# Reshaping a minibinder against a tRNA ligase C-terminal domain

The starting design is a 71-residue minibinder that lays its second and third helices against a His/Gly/Thr/Pro-type tRNA ligase C-terminal domain-containing protein from uncultured Campylobacter sp. All structures and binding effects here are predicted, not measured.

Target: AIESSHDERGCVWPRELAPFELEIIISNHKDAAAVEFAEKLYEQCRERGIRVLLDDRAERFGVKMNDFELMGFPYAVLAGKALAEGSVEFITRAGLKRQSVSADEILKFIEKKLAEKN

Starting design: SDRIVDELIRIARIIARIAPGPPGRVARLALMFLKRIRREGSPELRRRYAGIIRLLLRNLAREIRRARRSQ

Predicted structure:
């Protein structure tokens, strides 16, 4: 069986079955700093063996967030306006919890979250 | 159209069966949404699923380019 479970907002994958562990979301595709950061983080995650998806579409932020919720991967990093202040948002799909994390620390933060059980 | 979706389902099944690693994972997820779009009566949900499928195809292309680079 390959069916995911879901909640009222979409799929919810057990981590080991999720096709991707992490989604990187560019809030505004016209924000060159966010694009550059997100592409670098994507490559860093790939080099580390992290199953990562990049949403770099020319779409509204709300659509990207709804798609993340619908796809149901465990985590997301939002590269948006907070980058001007040196931070990004880390999102846990279960409960849709959001945390502000230093952009310089985000890769270590991701690795820590992925090392946690469930 | 349903014909295009059915052809994409066929292709996604093949890739999901034979491709290891990331390309296979992307194909399996795309297959799930392709099956949902075929059964979905809501035009809005069909558009959302189509958007997700396009996102997945962008990432599949990215993974294929990486695999070719690394041999």
């Amino acid at each position: 069986a390959i069916e995911s479970s879901h909640d009222e907002r979409g799929c919810v994958w057990p981590r080991e079955l999720a096709p991707f562990e992490l989604e990187i979301i560019i809030s505004n595709h016209k924000d060159a700093a966010a694009v550059e950061f997100a592409e670098k983080l994507y490559e860093q995650c790939r080099e580390r063996g992290i199953r990562v998806l990049l949403d770099d579409r020319a779409e509204r932020f709300g659509v990207k967030m709804n798609d993340f919720e619908l796809m149901g991967f465990p985590y997301a990093v939002l590269a948006g306006k907070a980058l001007a202040e040196g931070s990004v948002e880390f999102i846990t799909r279960a409960g849709l919890k959001r945390q502000s994390v230093s952009a310089d620390e985000i890769l270590k933060f991701i690795e820590k979250k992925l090392a946690e059980k469930n | 159209s349903d014909r295009i979706v059915d052809e994409l389902i066929r292709i996604a099944r093949i890739i999901a069966r034979i491709a290891p690693g990331p390309p296979g994972r992307v194909a399996r997820l795309a297959l799930m949404f392709l099956k949902r779009i075929r059964r979905e009566g809501s035009p809005e949900l069909r558009r959302r699923y189509a958007g997700i499928i396009r996102l997945l195809l962008r990432n599949l292309a990215r993974e294929i380019r990486r695999a070719r680079r690394s041999q």

On the binder's helix 2, V26 and L29 cover target F20, and F33 meets target M71. Helix 3 puts I52 against target L70 and M71, then runs past the strand holding target L53. Further along, binder R58 and R62 pair with target D56, and binder E63 and R66 with target R46 and E43, respectively.

## Step 1: L29->K + R62->E

Given L29->K + R62->E, the model expects greatly diminished binding. The binder repositions, and its residue 29 leaves target P19, F20 and F73 for E16 and L17. Binder E62 loses the salt bridge to target D56. Either a charge on a greasy patch or an acid facing an acid could be responsible.

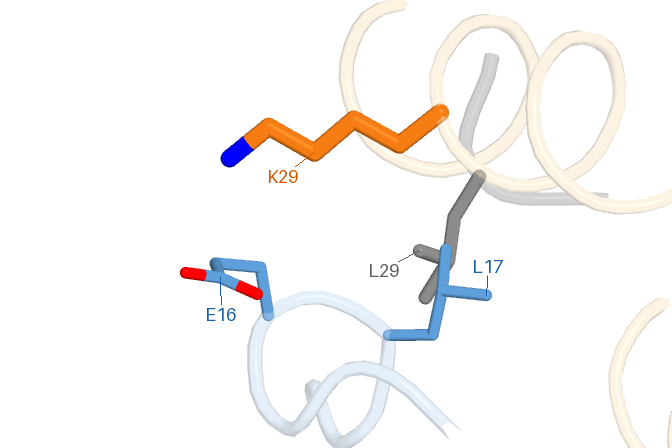
L29->K near target E16 and L17, with the old binder laid onto the new pose, the old side chain gray, the new one orange and target residues blue. These views use one predicted model apiece and draw its polar contacts as dashes; only those that persist from model to model count as bonds in the text.

## Step 2: R62->Y

Think of R62->Y as a predicted downgrade to binding. The tyrosine still leans on target Y42 but cannot form arginine's salt bridge with target D56, which suggests that the charge matters.

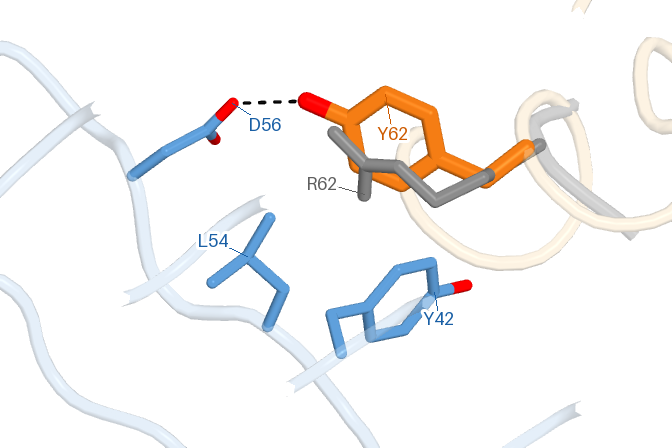
R62->Y with target Y42, L54 and D56.

## Step 3: R48->L + E63->V

In the R48->L + E63->V variant, predicted recognition of the target is far poorer than in the current lead. Binder R48 rested on target L70, while E63 hydrogen-bonded to target Y42 and paired with R46. The variant has no reliable placement, so I cannot read new contacts or divide the blame.

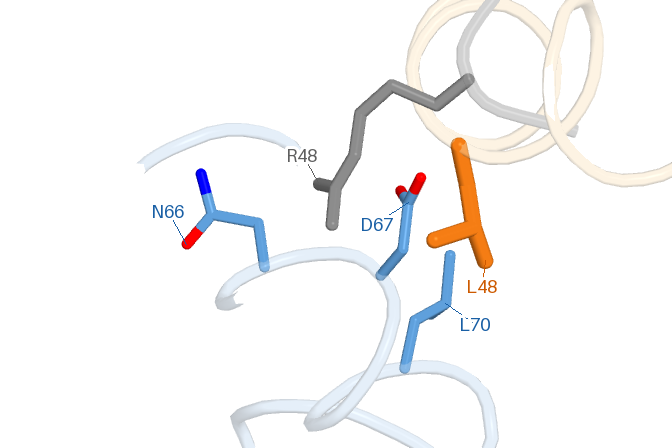
R48->L near target N66, D67 and L70, with the variant laid onto the earlier pose.

## Step 4: R68->L

Swapping in R68->L is expected to give a stronger binder. Neither side chain stays in touch with the target at this helix 3 position. Elsewhere, binder R25 reaches target F20 and binder R62 pairs with target E39, but any effect seems indirect. The change is carried forward.

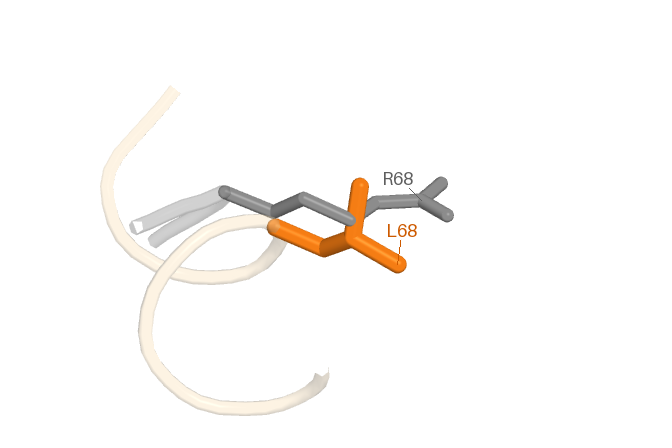
R68->L, with no target residue close enough to draw.

## Step 5: E63->D

With E63->D, the model expects weaker binding than the current lead's. Aspartate keeps the salt bridge to target R46 but loses the hydrogen bond to target Y42, probably for lack of reach. Binder R25 and L29 also slip off target F20.

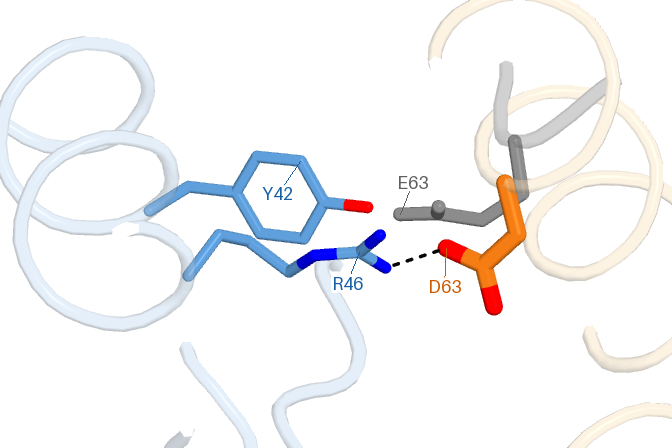
E63->D with target Y42 and R46.

## Step 6: L56->K

L56->K is a large downgrade in predicted binding. The binder's leucine lay against target L53, and with lysine the model cannot settle on a binding arrangement. A charge is presumably costly in this nonpolar spot.

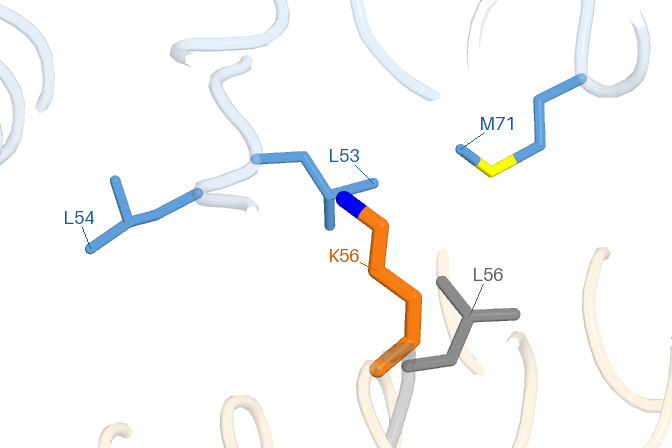
L56->K near target L53, L54 and M71, with the variant laid onto the earlier pose.

## Step 7: F33->W + N59->Q

For F33->W + N59->Q, predicted recognition improves on the current lead. Tryptophan covers target L70 and M71, as phenylalanine did. Glutamine keeps asparagine's contact with target L53 and its hydrogen bond to the L54 backbone. Being longer, it also touches target F20 and hydrogen-bonds to Y42 and the V52 backbone. That network is a tempting explanation, but neither change is tested alone. Both are carried forward.

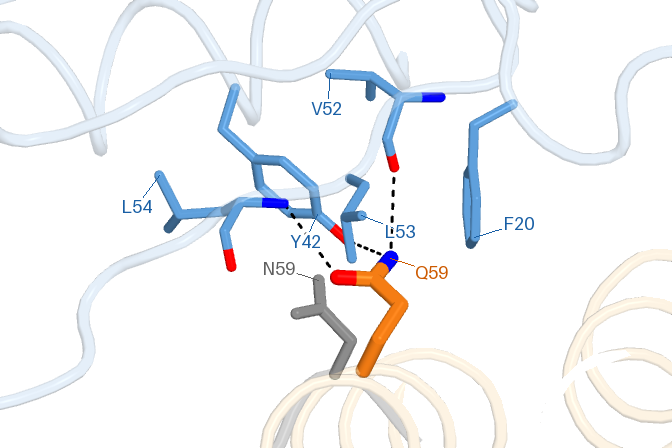
N59->Q with target F20, Y42, V52, L53 and L54.

## Step 8: R62->Q

Introducing R62->Q should leave a much weaker binder, by the model's reckoning. Here the arginine lay along target Y42 and L54, hydrogen-bonded to the L54 backbone and paired with D56. Glutamine only grazes Y42, and binder Q59 loses its bond to target V52. As with tyrosine, the missing charge is a likely cause, now compounded by lost packing.

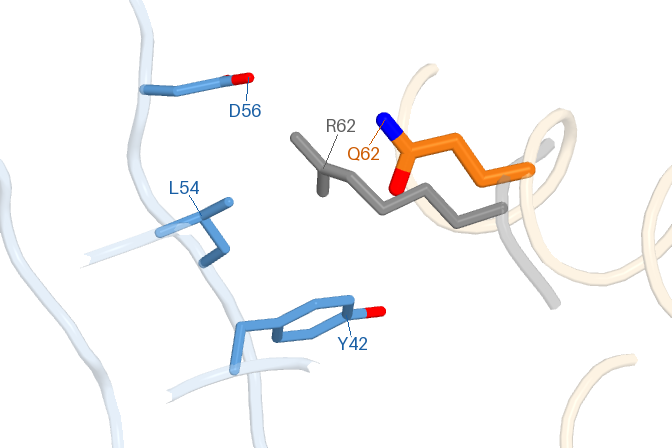
R62->Q with target Y42, L54 and D56.

## Step 9: E63->D

Given E63->D in this background, the model expects essentially unaltered binding. Either acid pairs with target R46, although binder Q59 loses its bond to target V52. The contrast with step 5 may arise because Q59 has taken over the hydrogen bond to target Y42, leaving less need for glutamate's length.

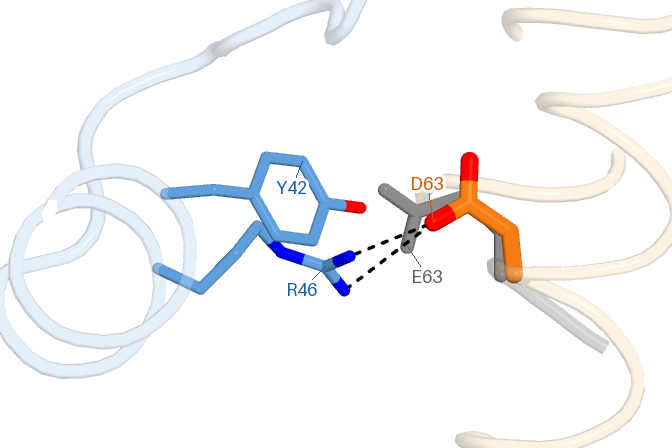
E63->D with target Y42 and R46.

## Step 10: W33->Y + L55->H

Think of W33->Y + L55->H as a steep downgrade in modelled binding. Binder Y33 keeps target M71 but gives up L70. Binder H55 retains leucine's contacts with target L53, D55 and R57 and adds a hydrogen bond to E23. That bond may not repay burying a polar ring, though the smaller aromatic at 33 could also be at fault.

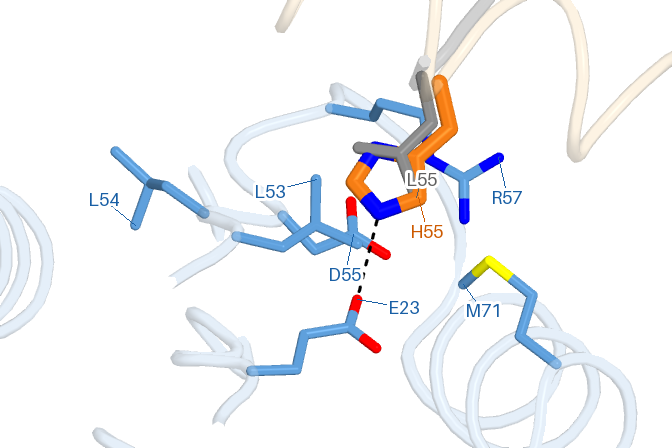
L55->H with target E23, L53, L54, D55, R57 and M71.

## Step 11: V26->T

In the V26->T variant, computed recognition is better than in the current lead. Threonine, similar in shape to valine, sits against the same target F20. Binder R58 gains contact with target R57, while binder E63 loses its salt bridge to target R46. These contacts do not really explain the gain. The change is carried forward.

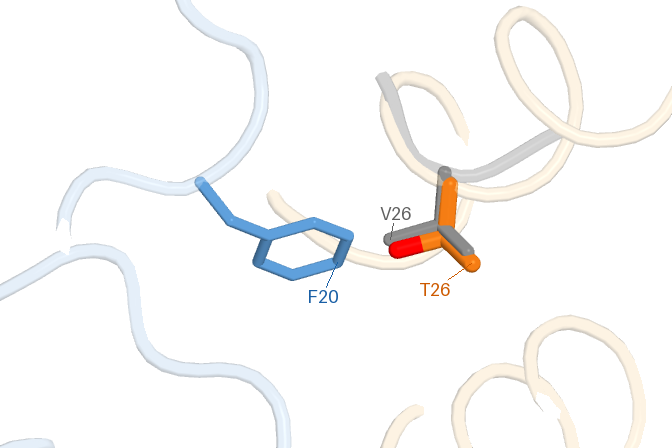
V26->T with target F20.

## Step 12: R66->K

Swapping in R66->K is predicted to leave about as good a binder. Lysine reproduces arginine's salt bridge to target E43 and its contact with the like-charged target R46. The current lead stays.

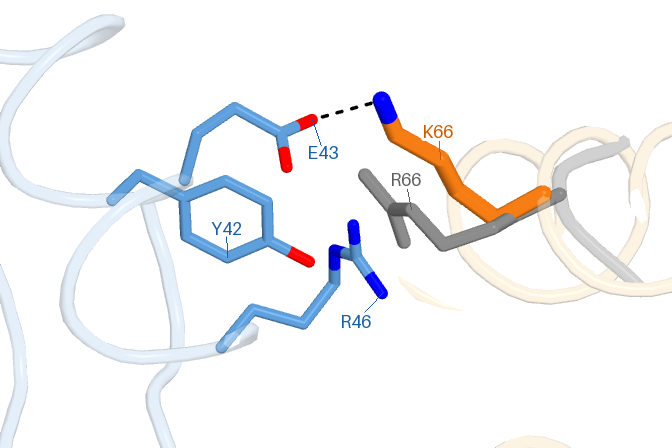
R66->K with target Y42, E43 and R46.

## Step 13: R36->K + E63->F

With R36->K + E63->F, the model expects diminished binding. Binder R36, on helix 2, only brushed target C11, and lysine holds no lasting contact. Binder F63 settles against target F20, which glutamate merely skimmed, and binder Q59 loses its bond to target V52. That bond also vanished in step 9 without apparent cost, so the cause is unclear.

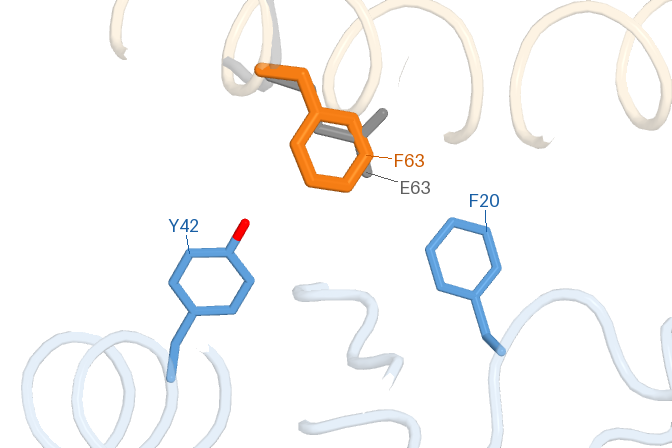
E63->F with target F20 and Y42.

## Step 14: R58->L + Q59->F

R58->L + Q59->F amounts to a large downgrade in predicted binding. Binder L58 gives up the salt bridge to target D56 and the contact with R57. Binder F59 lies against target F20, Y42, L53 and L54 but cannot make glutamine's hydrogen bonds, and binder R62 loses its packing with Y42 and L54. Nonpolar contact seems a poor substitute here, though the changes cannot be separated.

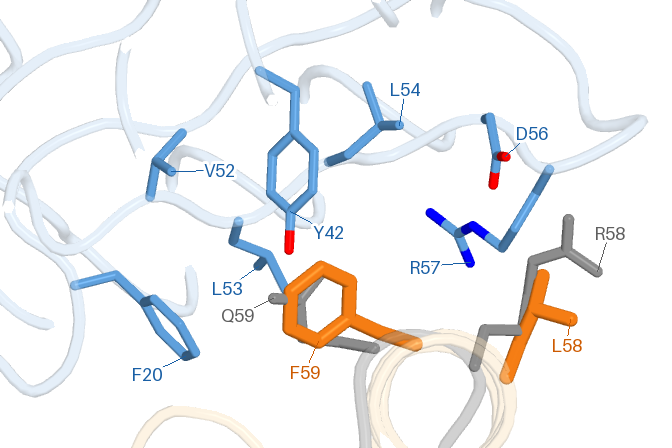
Q59->F and R58->L with target F20, Y42, V52, L53, L54, D56 and R57.

## Step 15: L56->I + R66->L

For L56->I + R66->L, predicted recognition roughly equals the current lead's, and the lead stays. Binder L56 only skimmed target F20, L53 and M71, and isoleucine drops those contacts but, unlike lysine, adds no charge. Binder L66 still touches target R46. It loses the salt bridge to target E43, perhaps offset by relieving repulsion from R46.

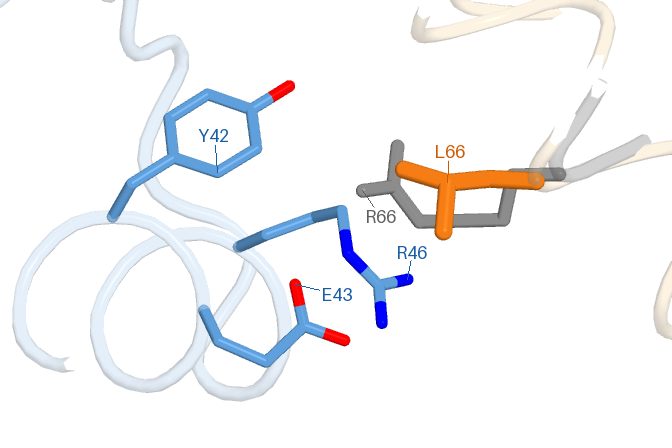
R66->L with target Y42, E43 and R46.

## Step 16: Y49->E + R58->Y

Putting in Y49->E + R58->Y is expected to give a weaker binder. Glutamate abandons the contact that binder Y49 made with target L70. Binder Y58 stays against target R57 but cannot form the salt bridge to D56. Either loss could account for the result.

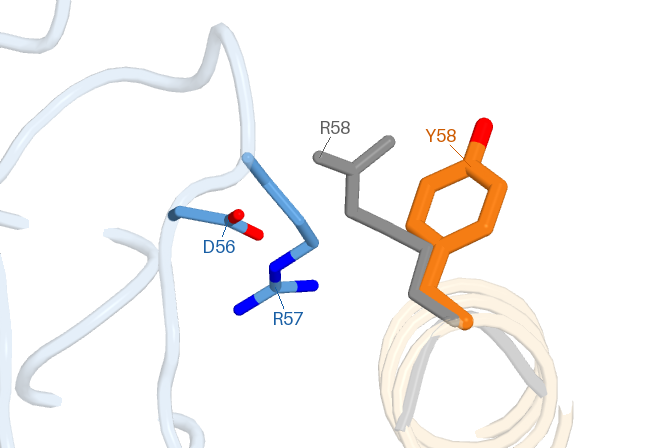
R58->Y with target D56 and R57.

## Step 17: R66->I

Given R66->I, the model expects little difference in binding, and the lead stays. Isoleucine rests on target R46 without arginine's salt bridge to target E43. Taken with lysine and leucine, this suggests that binder position 66 need not be charged.

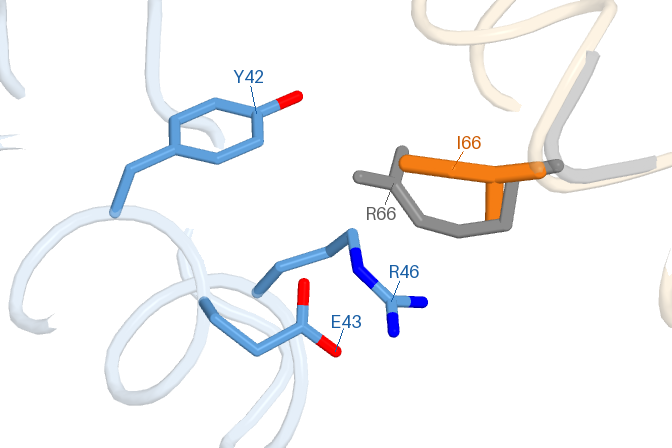
R66->I with target Y42, E43 and R46.

## Step 18: I52->R

Think of I52->R as a severe downgrade in predicted binding. Arginine still touches target L70 and M71 but loses isoleucine's contact with D67. The binder moves, with its W33 leaving both L70 and M71 and its Y49 leaving L70. A long, charged side chain apparently disrupts this hydrophobic cluster.

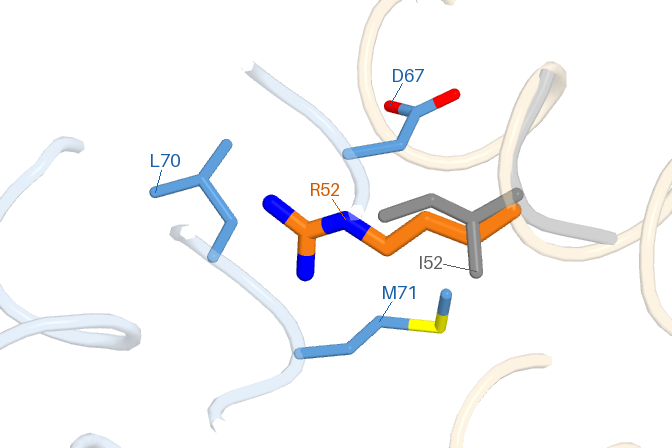
I52->R with target D67, L70 and M71.

## What this target wants

The best design is the lead from step 11, carrying V26->T + F33->W + N59->Q + R68->L. It is predicted to bind far better than the start, with a confidently modelled interface.

Final design: SDRIVDELIRIARIIARIAPGPPGRTARLALMWLKRIRREGSPELRRRYAGIIRLLLRQLAREIRRALRSQ

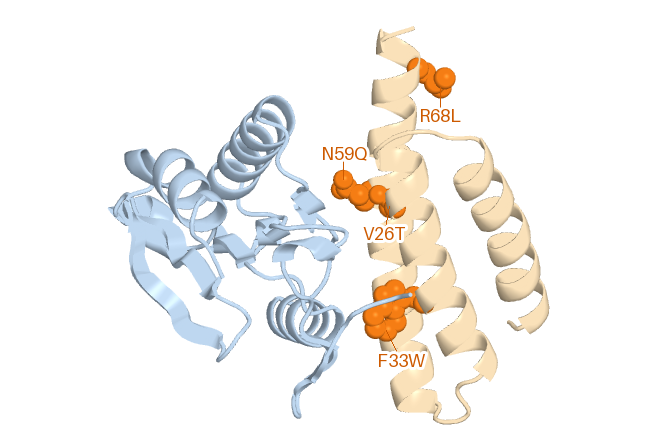
The final complex, with the target pale blue, the binder pale orange and side chains that differ from the start as orange spheres.

The predictions favor nonpolar side chains over the target's greasy surfaces: binder L29 on P19, F20 and F73, binder W33, Y49 and I52 around L70 and M71, and binder L55 and residue 56 beside L53. Charge at 52 or 56 is best avoided. The evidence at 29, 33, 49 and 55 is softer, since it comes from paired changes.

Along the target's V52 to D56 stretch, they favor long polar side chains. Binder R62 pairing with target D56 is the clearest case, as every replacement does worse. Paired changes also support keeping binder R58 for the same acid and binder Q59 for hydrogen bonds to target Y42 and the strand backbone.

At the margins, the predictions prefer binder T26 and L68, for reasons the contacts leave open. Binder position 66 accepts basic or aliphatic side chains, and position 63 takes either acid once W33 and Q59 are present, while both variants with a hydrophobic residue there fare worse.